Interviewer: The target is the addiction module toxin RelE from Morganellaceae, and the binder is an 86-residue minibinder.

Target sequence: MIEIFFHPSANSEVDGLSEELQGKFYALIDTLSDKQHDLREPHCKLLEKRNKIFELRTSDVDNIARATWCYGEEQNTIYMLSFFIKKSQKTDVRDKQTAINRKKDMIKMHERGDLK

Starting design: MSDEEKTSLISEDRKEYVRRQAKRRYLQLLFKYGETTSEEEMKEMVKEAIKEIIKAAGLEGIAKVLERELNEKYNRRLEEWYKARQ

The predicted pose of the binder on its target:
Amino acid sequence: MIEIFFHPSANSEVDGLSEELQGKFYALIDTLSDKQHDLREPHCKLLEKRNKIFELRTSDVDNIARATWCYGEEQNTIYMLSFFIKKSQKTDVRDKQTAINRKKDMIKMHERGDLK
Amino acid sequence: MSDEEKTSLISEDRKEYVRRQAKRRYLQLLFKYGETTSEEEMKEMVKEAIKEIIKAAGLEGIAKVLERELNEKYNRRLEEWYKARQ
Repeated sequence: MIEIFFHPSANSEVDGLSEELQGKFYALIDTLSDKQHDLREPHCKLLEKRNKIFELRTSDVDNIARATWCYGEEQNTIYMLSFFIKKSQKTDVRDKQTAINRKKDMIKMHERGDLK
Repeated sequence: MSDEEKTSLISEDRKEYVRRQAKRRYLQLLFKYGETTSEEEMKEMVKEAIKEIIKAAGLEGIAKVLERELNEKYNRRLEEWYKARQ
């Protein structure tokens, strides 16, 4: 079973979404944690190749939303890095850089034993 | 030791983790099943999910006050959700 850890800022970001978007993301994350059910497009894609950052995609009536995630360094771990409302159809450079920076944060926190 | 005393010994970080997991599971179940599942069945599904979260956190038998608070919270939330659909 895959363990899922959230960056502290990602916890705040997902909490700020509508409850519909939160519920949809939690359903996608549950599917992501189940090794027997691979997520495919349109719900998941590789967002940033060099740092192996992936994206989850969902929407409600009013908004398009994205979440970024990556595999952790230990076996069977995933880090949820960010959640945001998308202003355009493309994730901008800022959102990619935020995910990369938070991946580095998560690696440091995991090495220190600070992840829960 | 009383249930209140046992729950008070749990660190705030562990309580916050349990609360966060309970919210996440509640929303997952509501948006997956709420449209097609009765209020009574949904309450039982959420109650069972909270029990599983507490067990997985190693807090079975220790976090009884927290468990009761979460069950009361989400029962009220479900009642409101189903009432709004009438």

How does the binder sit?

Designer: Its helix 2 lies against a mostly helical patch. Binder R24 rests on target F6 and Y26 and hydrogen bonds to N11. Binder L27 meets target E19, Q22 and Y26, binder Q28 meets target Y26 and D30, and binder F31 covers target E20 and G23. From helix 4, R77 forms a salt bridge with target E19. None of these binders has been made or assayed, so structures and binding effects alike are predictions.

Interviewer: What does Q28A do, shortening the glutamine beside target Y26 and D30?

Designer: Computed binding goes up, and this mutant becomes the parent. Alanine still touches Y26, while binder R25 gains a salt bridge to target D30 and binder K23 a hydrogen bond to target Q22. A nonpolar side chain may suit the spot beside the tyrosine ring.

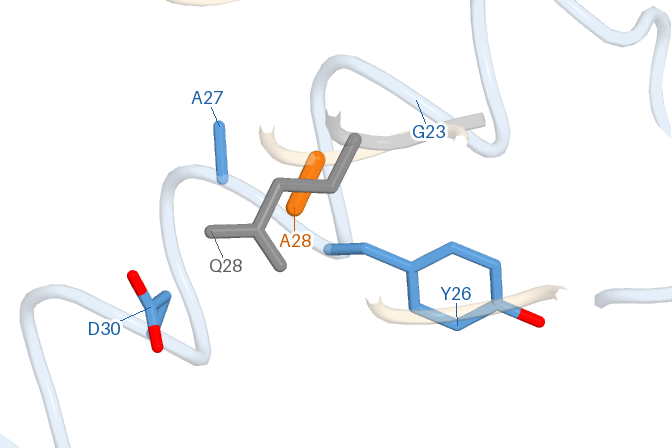
Q28A is shown with target G23, Y26, A27 and D30, the old side chain in gray, the new in orange and target residues in blue. The close-ups each come from a single predicted structure, whose polar contacts are dashed; only those that persist from model to model count as bonds in the text.

Interviewer: What about A28E+E80R? The alanine touches target Y26, while E80 in helix 4 has no lasting contact.

Designer: The calculation disfavors the pair. E28 reaches target Y26, A27 and D30, R80 finds no partner, and the bonds just gained by binder K23 and R25 disappear. Repulsion between E28 and D30 is plausible, though the swaps aren't separated.

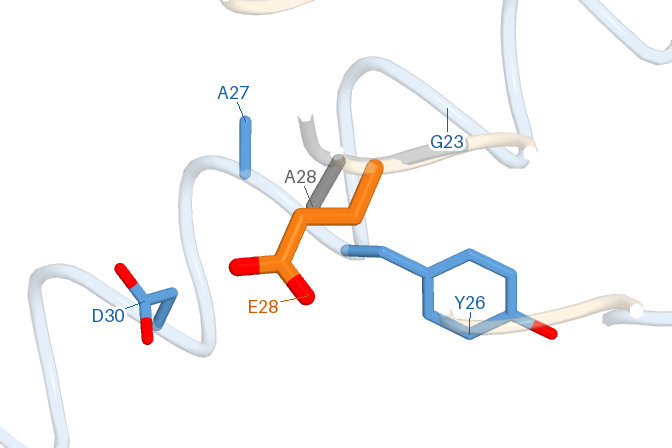
A28E is shown with target G23, Y26, A27 and D30.

Interviewer: D13 in helix 2 has no regular partner on the target. And D13E?

Designer: Predicted affinity holds level, so the parent stays. The longer acid only grazes target K116, probably too fleetingly to matter.

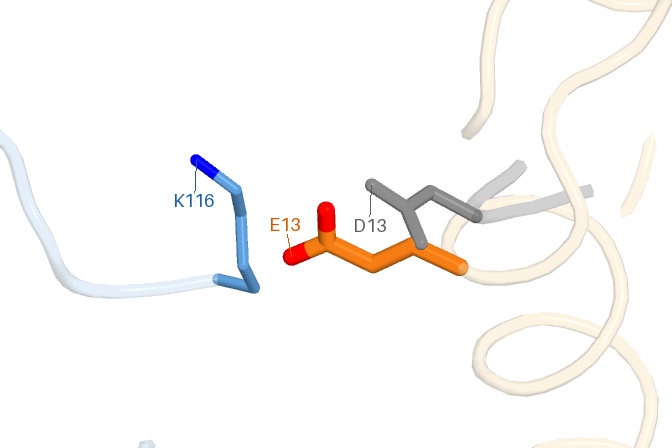
D13E is shown with target K116.

Interviewer: And D13P, putting proline at that same unengaged position?

Designer: Computed binding hardly moves, and the swap isn't kept. Proline doesn't engage the target either. Binder R20 gains contact with target N11 and a salt bridge to D15, without evident benefit.

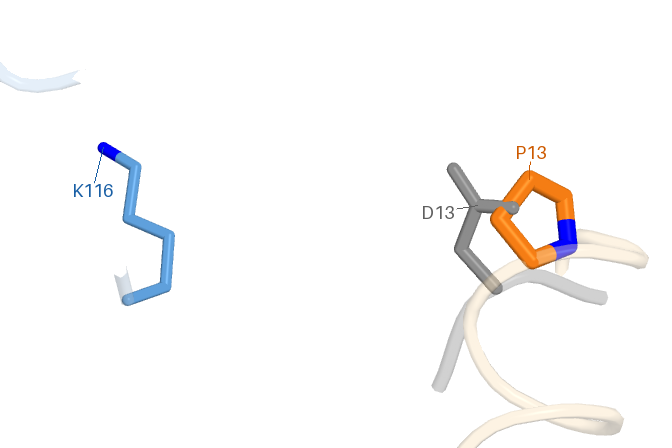
D13P is shown with target K116.

Interviewer: L27K+F31H changes two helix 2 residues. In the parent, the leucine meets target E19, Q22 and Y26, and the phenylalanine E19, E20 and G23. What happens?

Designer: The modelled interaction gets weaker. K27 bridges to target E19 and hydrogen bonds to Q22, and H31 lies over target G23, K24 and A27. However, binder R77 and K23 lose their bonds to E19 and Q22. The lysine may merely take over existing partners, while both swaps sacrifice hydrophobic surface.

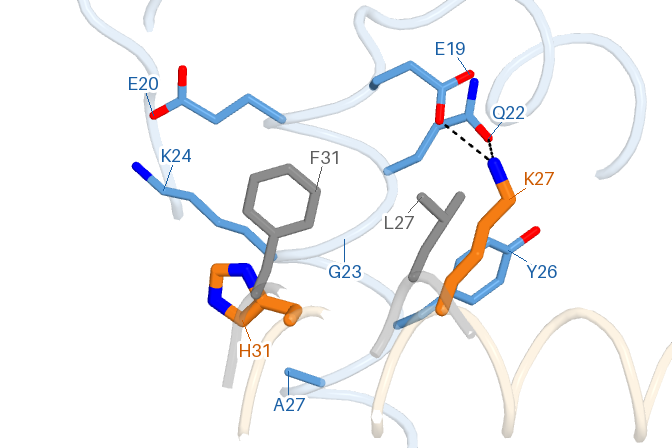
L27K+F31H is shown with target E19, E20, Q22, G23, K24, Y26 and A27.

Interviewer: How about R14D+Y17N, early in helix 2? R14 has no stable contact, and Y17 leans on target K116.

Designer: Predicted affinity rises, and both swaps join Q28A in the parent. The contacts don't explain it: D14 has no partner, N17 only brushes K116, and some contacts elsewhere vanish, including a salt bridge from binder K23 to target D15. Neither swap can be credited alone.

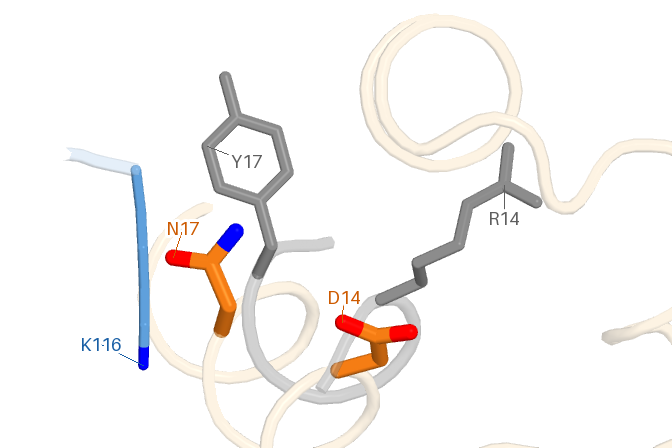
R14D+Y17N is shown with target K116.

Interviewer: Take R24V+F31K. The arginine lies against target F6 and Y26 and hydrogen bonds to N11 and Y26. The phenylalanine now covers target E20, G23 and K24.

Designer: Computed binding goes down steeply, and the binder can't be placed reliably, so there are no contacts to interpret. Losing two large interface side chains together may remove too much support.

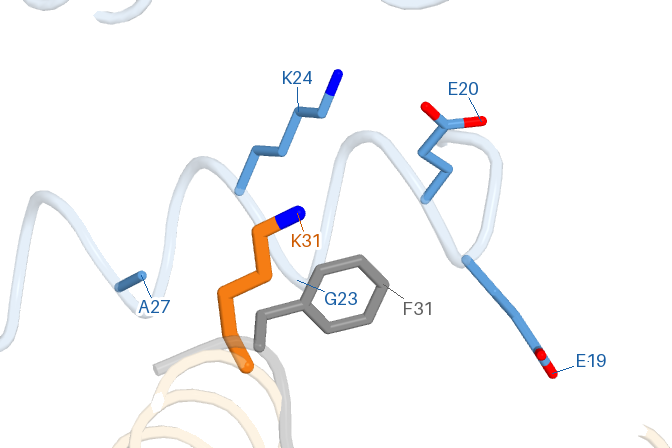
F31K is shown with target E19, E20, G23, K24 and A27.

Interviewer: And R20S+A28I, where the helix 2 arginine touches target N11 and the alanine target Y26?

Designer: It is strongly disfavored by the calculation, again with no trustworthy bound arrangement. Serine lacks arginine's reach, and branched isoleucine may fit poorly beside Y26. Either or both could be responsible.

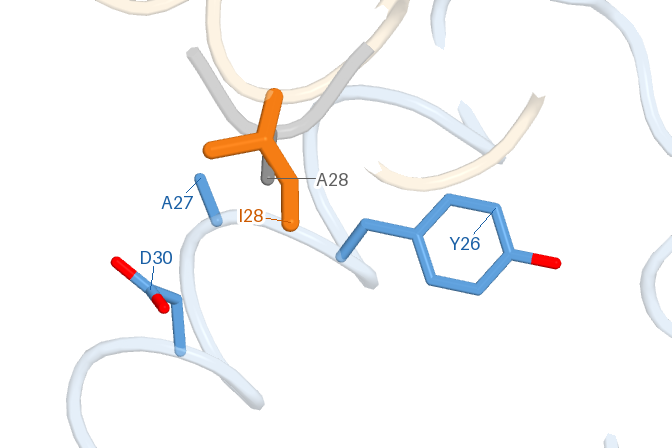
A28I is shown with target Y26, A27 and D30.

Interviewer: What does R20H do alone, replacing that arginine next to target N11?

Designer: Predicted affinity falls sharply. Histidine hydrogen bonds to target D15, but the N11 contact goes, and binder R24 comes away from target F6. R20 may help hold R24 in place, which would make it more important than its own contact suggests.

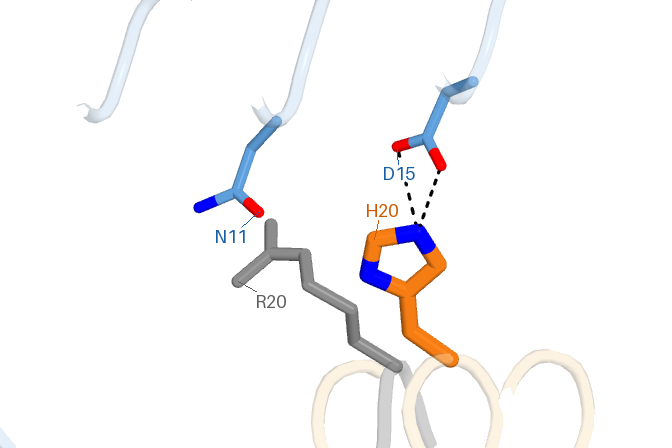
R20H is shown with target N11 and D15.

Interviewer: A28Q restores glutamine where alanine touches target Y26. How does it fare in this parent?

Designer: Computed binding goes down. Glutamine hydrogen bonds to the backbone of Y26 and contacts target D30, while binder R25 loses its bridge to D30. The new bond may not repay the cost of taking a polar amide out of water.

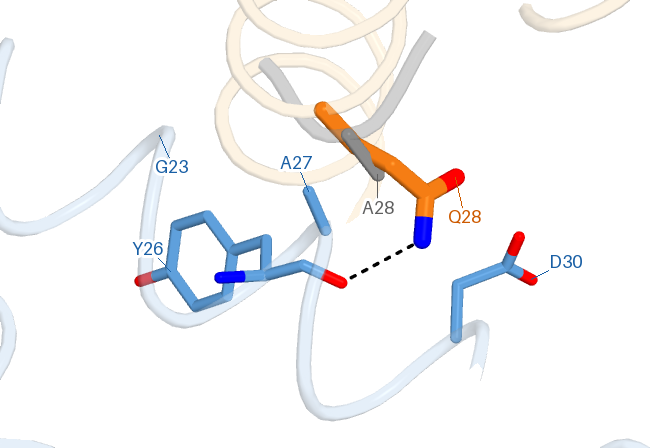
A28Q is shown with target G23, Y26, A27 and D30.

Interviewer: Binder K23 in helix 2 hydrogen bonds to target Q22. What comes of K23I?

Designer: The modelled interaction weakens. Isoleucine makes no sustained contact, and its hydrocarbon side chain cannot donate a hydrogen bond, which likely accounts for the loss.

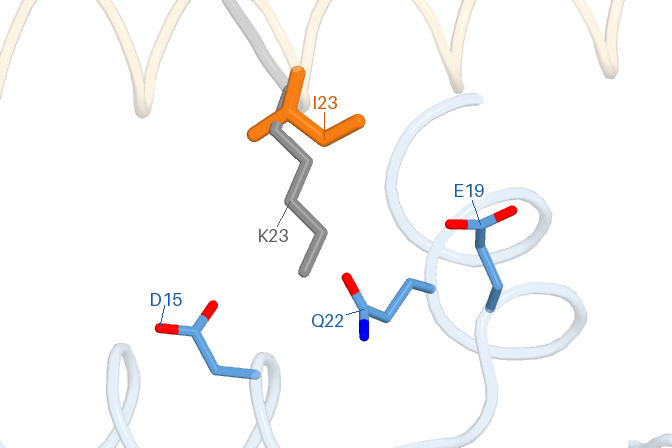
K23I is shown with target D15, E19 and Q22.

Interviewer: R77Q neutralizes the helix 4 arginine that pairs with target E19. What follows?

Designer: Predicted affinity is essentially unchanged, and the parent keeps arginine. Glutamine leaves the interface, while binder A28 picks up contact with target D30. The bridge seems dispensable, perhaps because water competes well for those charges.

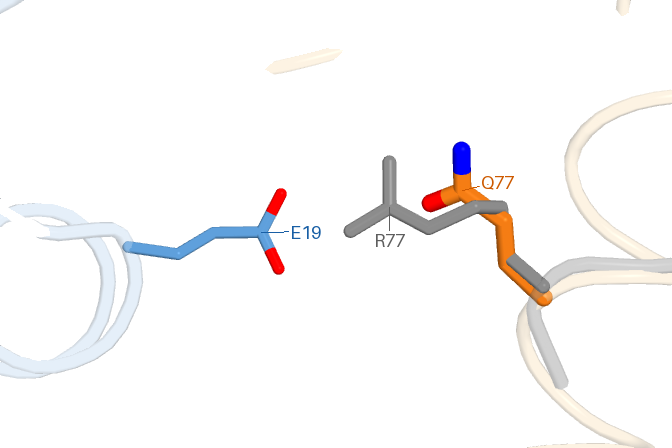
R77Q is shown with target E19.

Interviewer: What about R24V by itself, at the arginine that engages target F6, N11 and Y26?

Designer: The calculation heavily disfavors it. Valine retains contact only with Y26, and a new salt bridge from binder K23 to target D15 doesn't compensate. Arginine probably suits this site because it can lie along aromatic rings while donating hydrogen bonds from its tip.

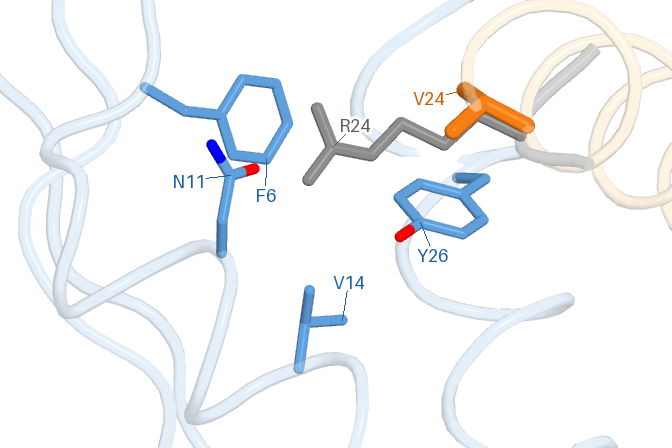
R24V is shown with target F6, N11, V14 and Y26.

Interviewer: A28M puts a long, flexible side chain where alanine meets target Y26. What is the result?

Designer: Computed binding stays about level, and alanine remains. Methionine touches target Y26 and D30. Binder R25 loses its bridge, K23 trades target Q22 for D15, and L27 gains contact with target E19 and Q22. These changes may offset each other, and small size is evidently not essential here.

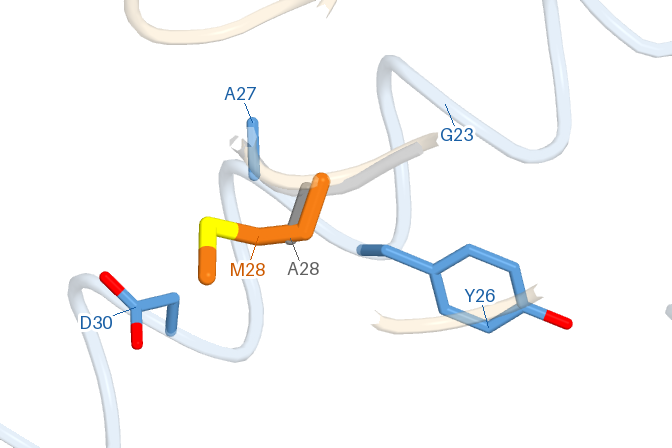
A28M is shown with target G23, Y26, A27 and D30.

Interviewer: And R24A, leaving just a methyl where arginine reaches target F6, N11 and Y26?

Designer: Predicted affinity falls, though less than with valine. Alanine likewise touches only Y26, and binder K23 again bridges to target D15, so the contacts don't explain the difference. Alanine's greater preference for helices might soften the loss.

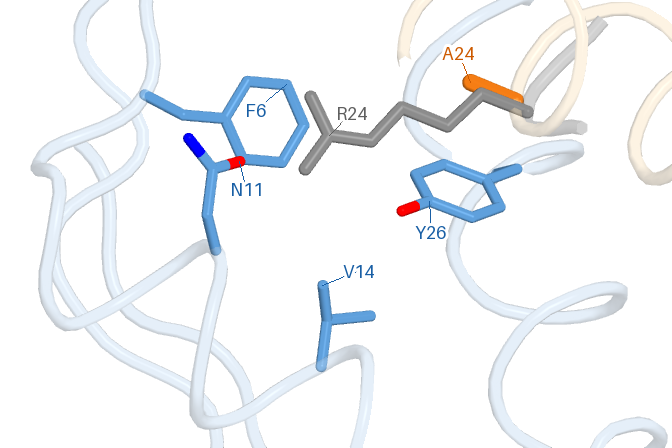
R24A is shown with target F6, N11, V14 and Y26.

Interviewer: R25N+R77K alters the arginines that bridge to target D30 and E19, respectively. How does it do?

Designer: The modelled interaction gets much weaker. N25 has no lasting contact, and K77 only skims E19. Since R77Q makes little difference, suspicion falls on losing the positive charge at 25, although no mutant isolates that swap.

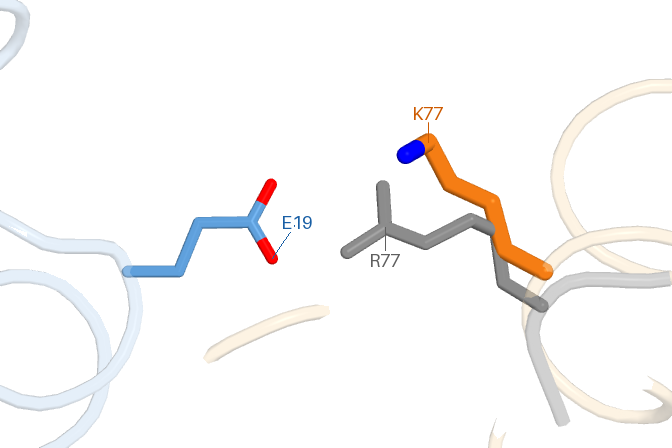
R77K is shown with target E19.

Interviewer: What does F31V do, replacing the ring over target E20, G23 and K24?

Designer: It is favored by the calculation and enters the parent. Valine sits against target G23, K24 and A27, and binder L27 regains target E19 and Q22. Glycine and alanine leave a shallow patch on the target helix, where a compact hydrophobic group may settle better than a ring.

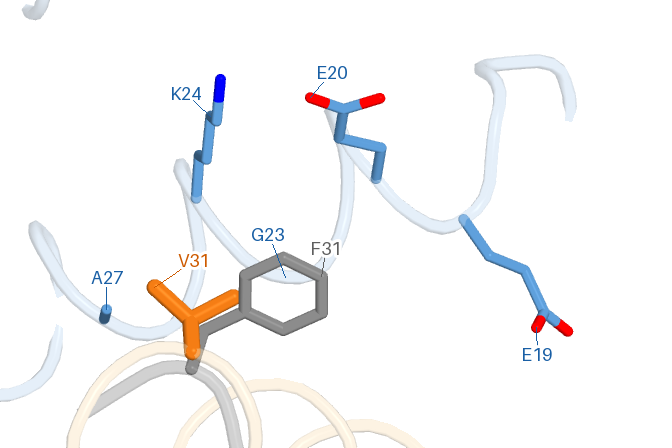
F31V is shown with target E19, E20, G23, K24 and A27.

Interviewer: In that parent, R24 still engages target F6, N11 and Y26. What about R24I?

Designer: Computed binding goes down a long way. Isoleucine holds only Y26. Binder R20 gains bonds to target N11 and D15, yet that is no rescue. Hydrophobic bulk apparently can't replace arginine's reach and hydrogen bonding.

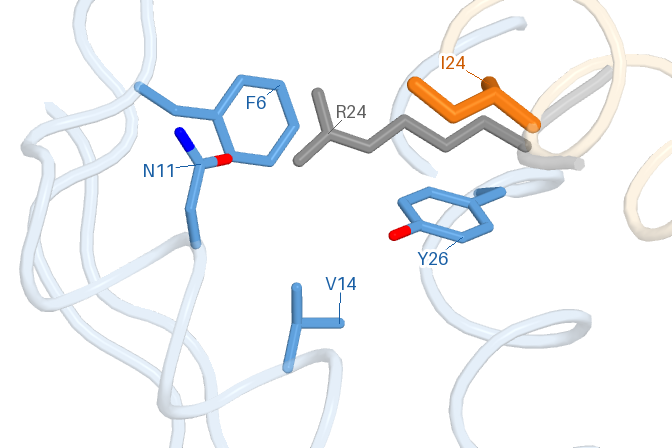
R24I is shown with target F6, N11, V14 and Y26.

Interviewer: And K23Q+A28S, changing the lysine bonded to target Q22 and the alanine against target Y26?

Designer: Predicted affinity falls. Q23 loses Q22 and scarcely reaches target E19, while S28 keeps Y26 and hydrogen bonds to target D30. The lost lysine bond, the added polarity at 28, or both could be the cause.

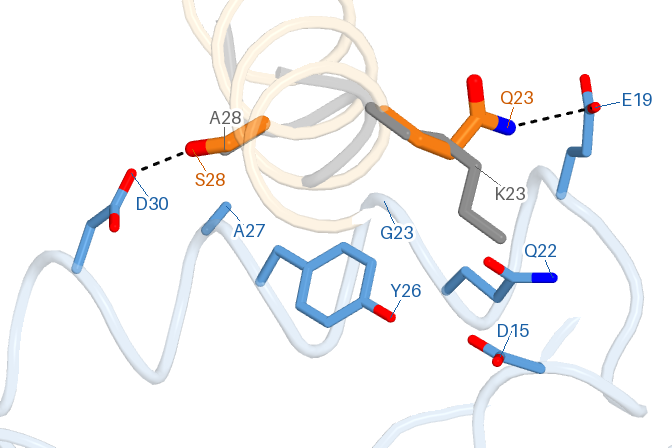
K23Q+A28S is shown with target D15, E19, Q22, G23, Y26, A27 and D30.

Interviewer: Which design comes out best overall?

Designer: The one carrying R14D+Y17N+Q28A+F31V. Its computed binding is far stronger than the starting design's, and its interface is predicted with confidence.

Final sequence: MSDEEKTSLISEDDKENVRRQAKRRYLALLVKYGETTSEEEMKEMVKEAIKEIIKAAGLEGIAKVLERELNEKYNRRLEEWYKARQ

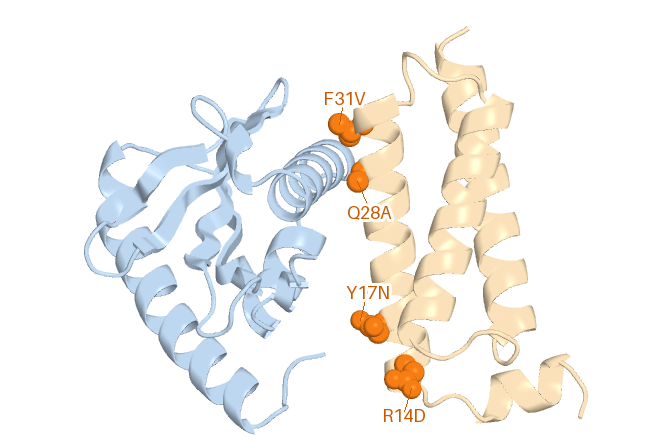
The whole final complex is shown with the target pale blue, the binder pale orange and side chains that differ from the start as orange spheres.

Interviewer: So what does this target want from a binder?

Designer: The predictions favor an interface carried by helix 2, with arginine at 24 spanning target F6, N11 and Y26. Around it they favor arginine at 20 near target N11, lysine at 23 for target Q22, and probably arginine at 25 for target D30. The salt bridge from binder position 77 appears optional, and position 13 tolerates both replacements. R14D+Y17N is favored as a pair, for unclear reasons.

Along the target helix, the predictions lean toward nonpolar side chains: alanine or methionine at binder position 28, valine at 31, and probably leucine at 27. They argue against short or branched hydrophobic residues at 24, histidine at 20, isoleucine at 23 and glutamine at 28. Other polar residues at 27, 28 and 31 also look unfavorable, even when they add a hydrogen bond, though that evidence comes only from paired swaps.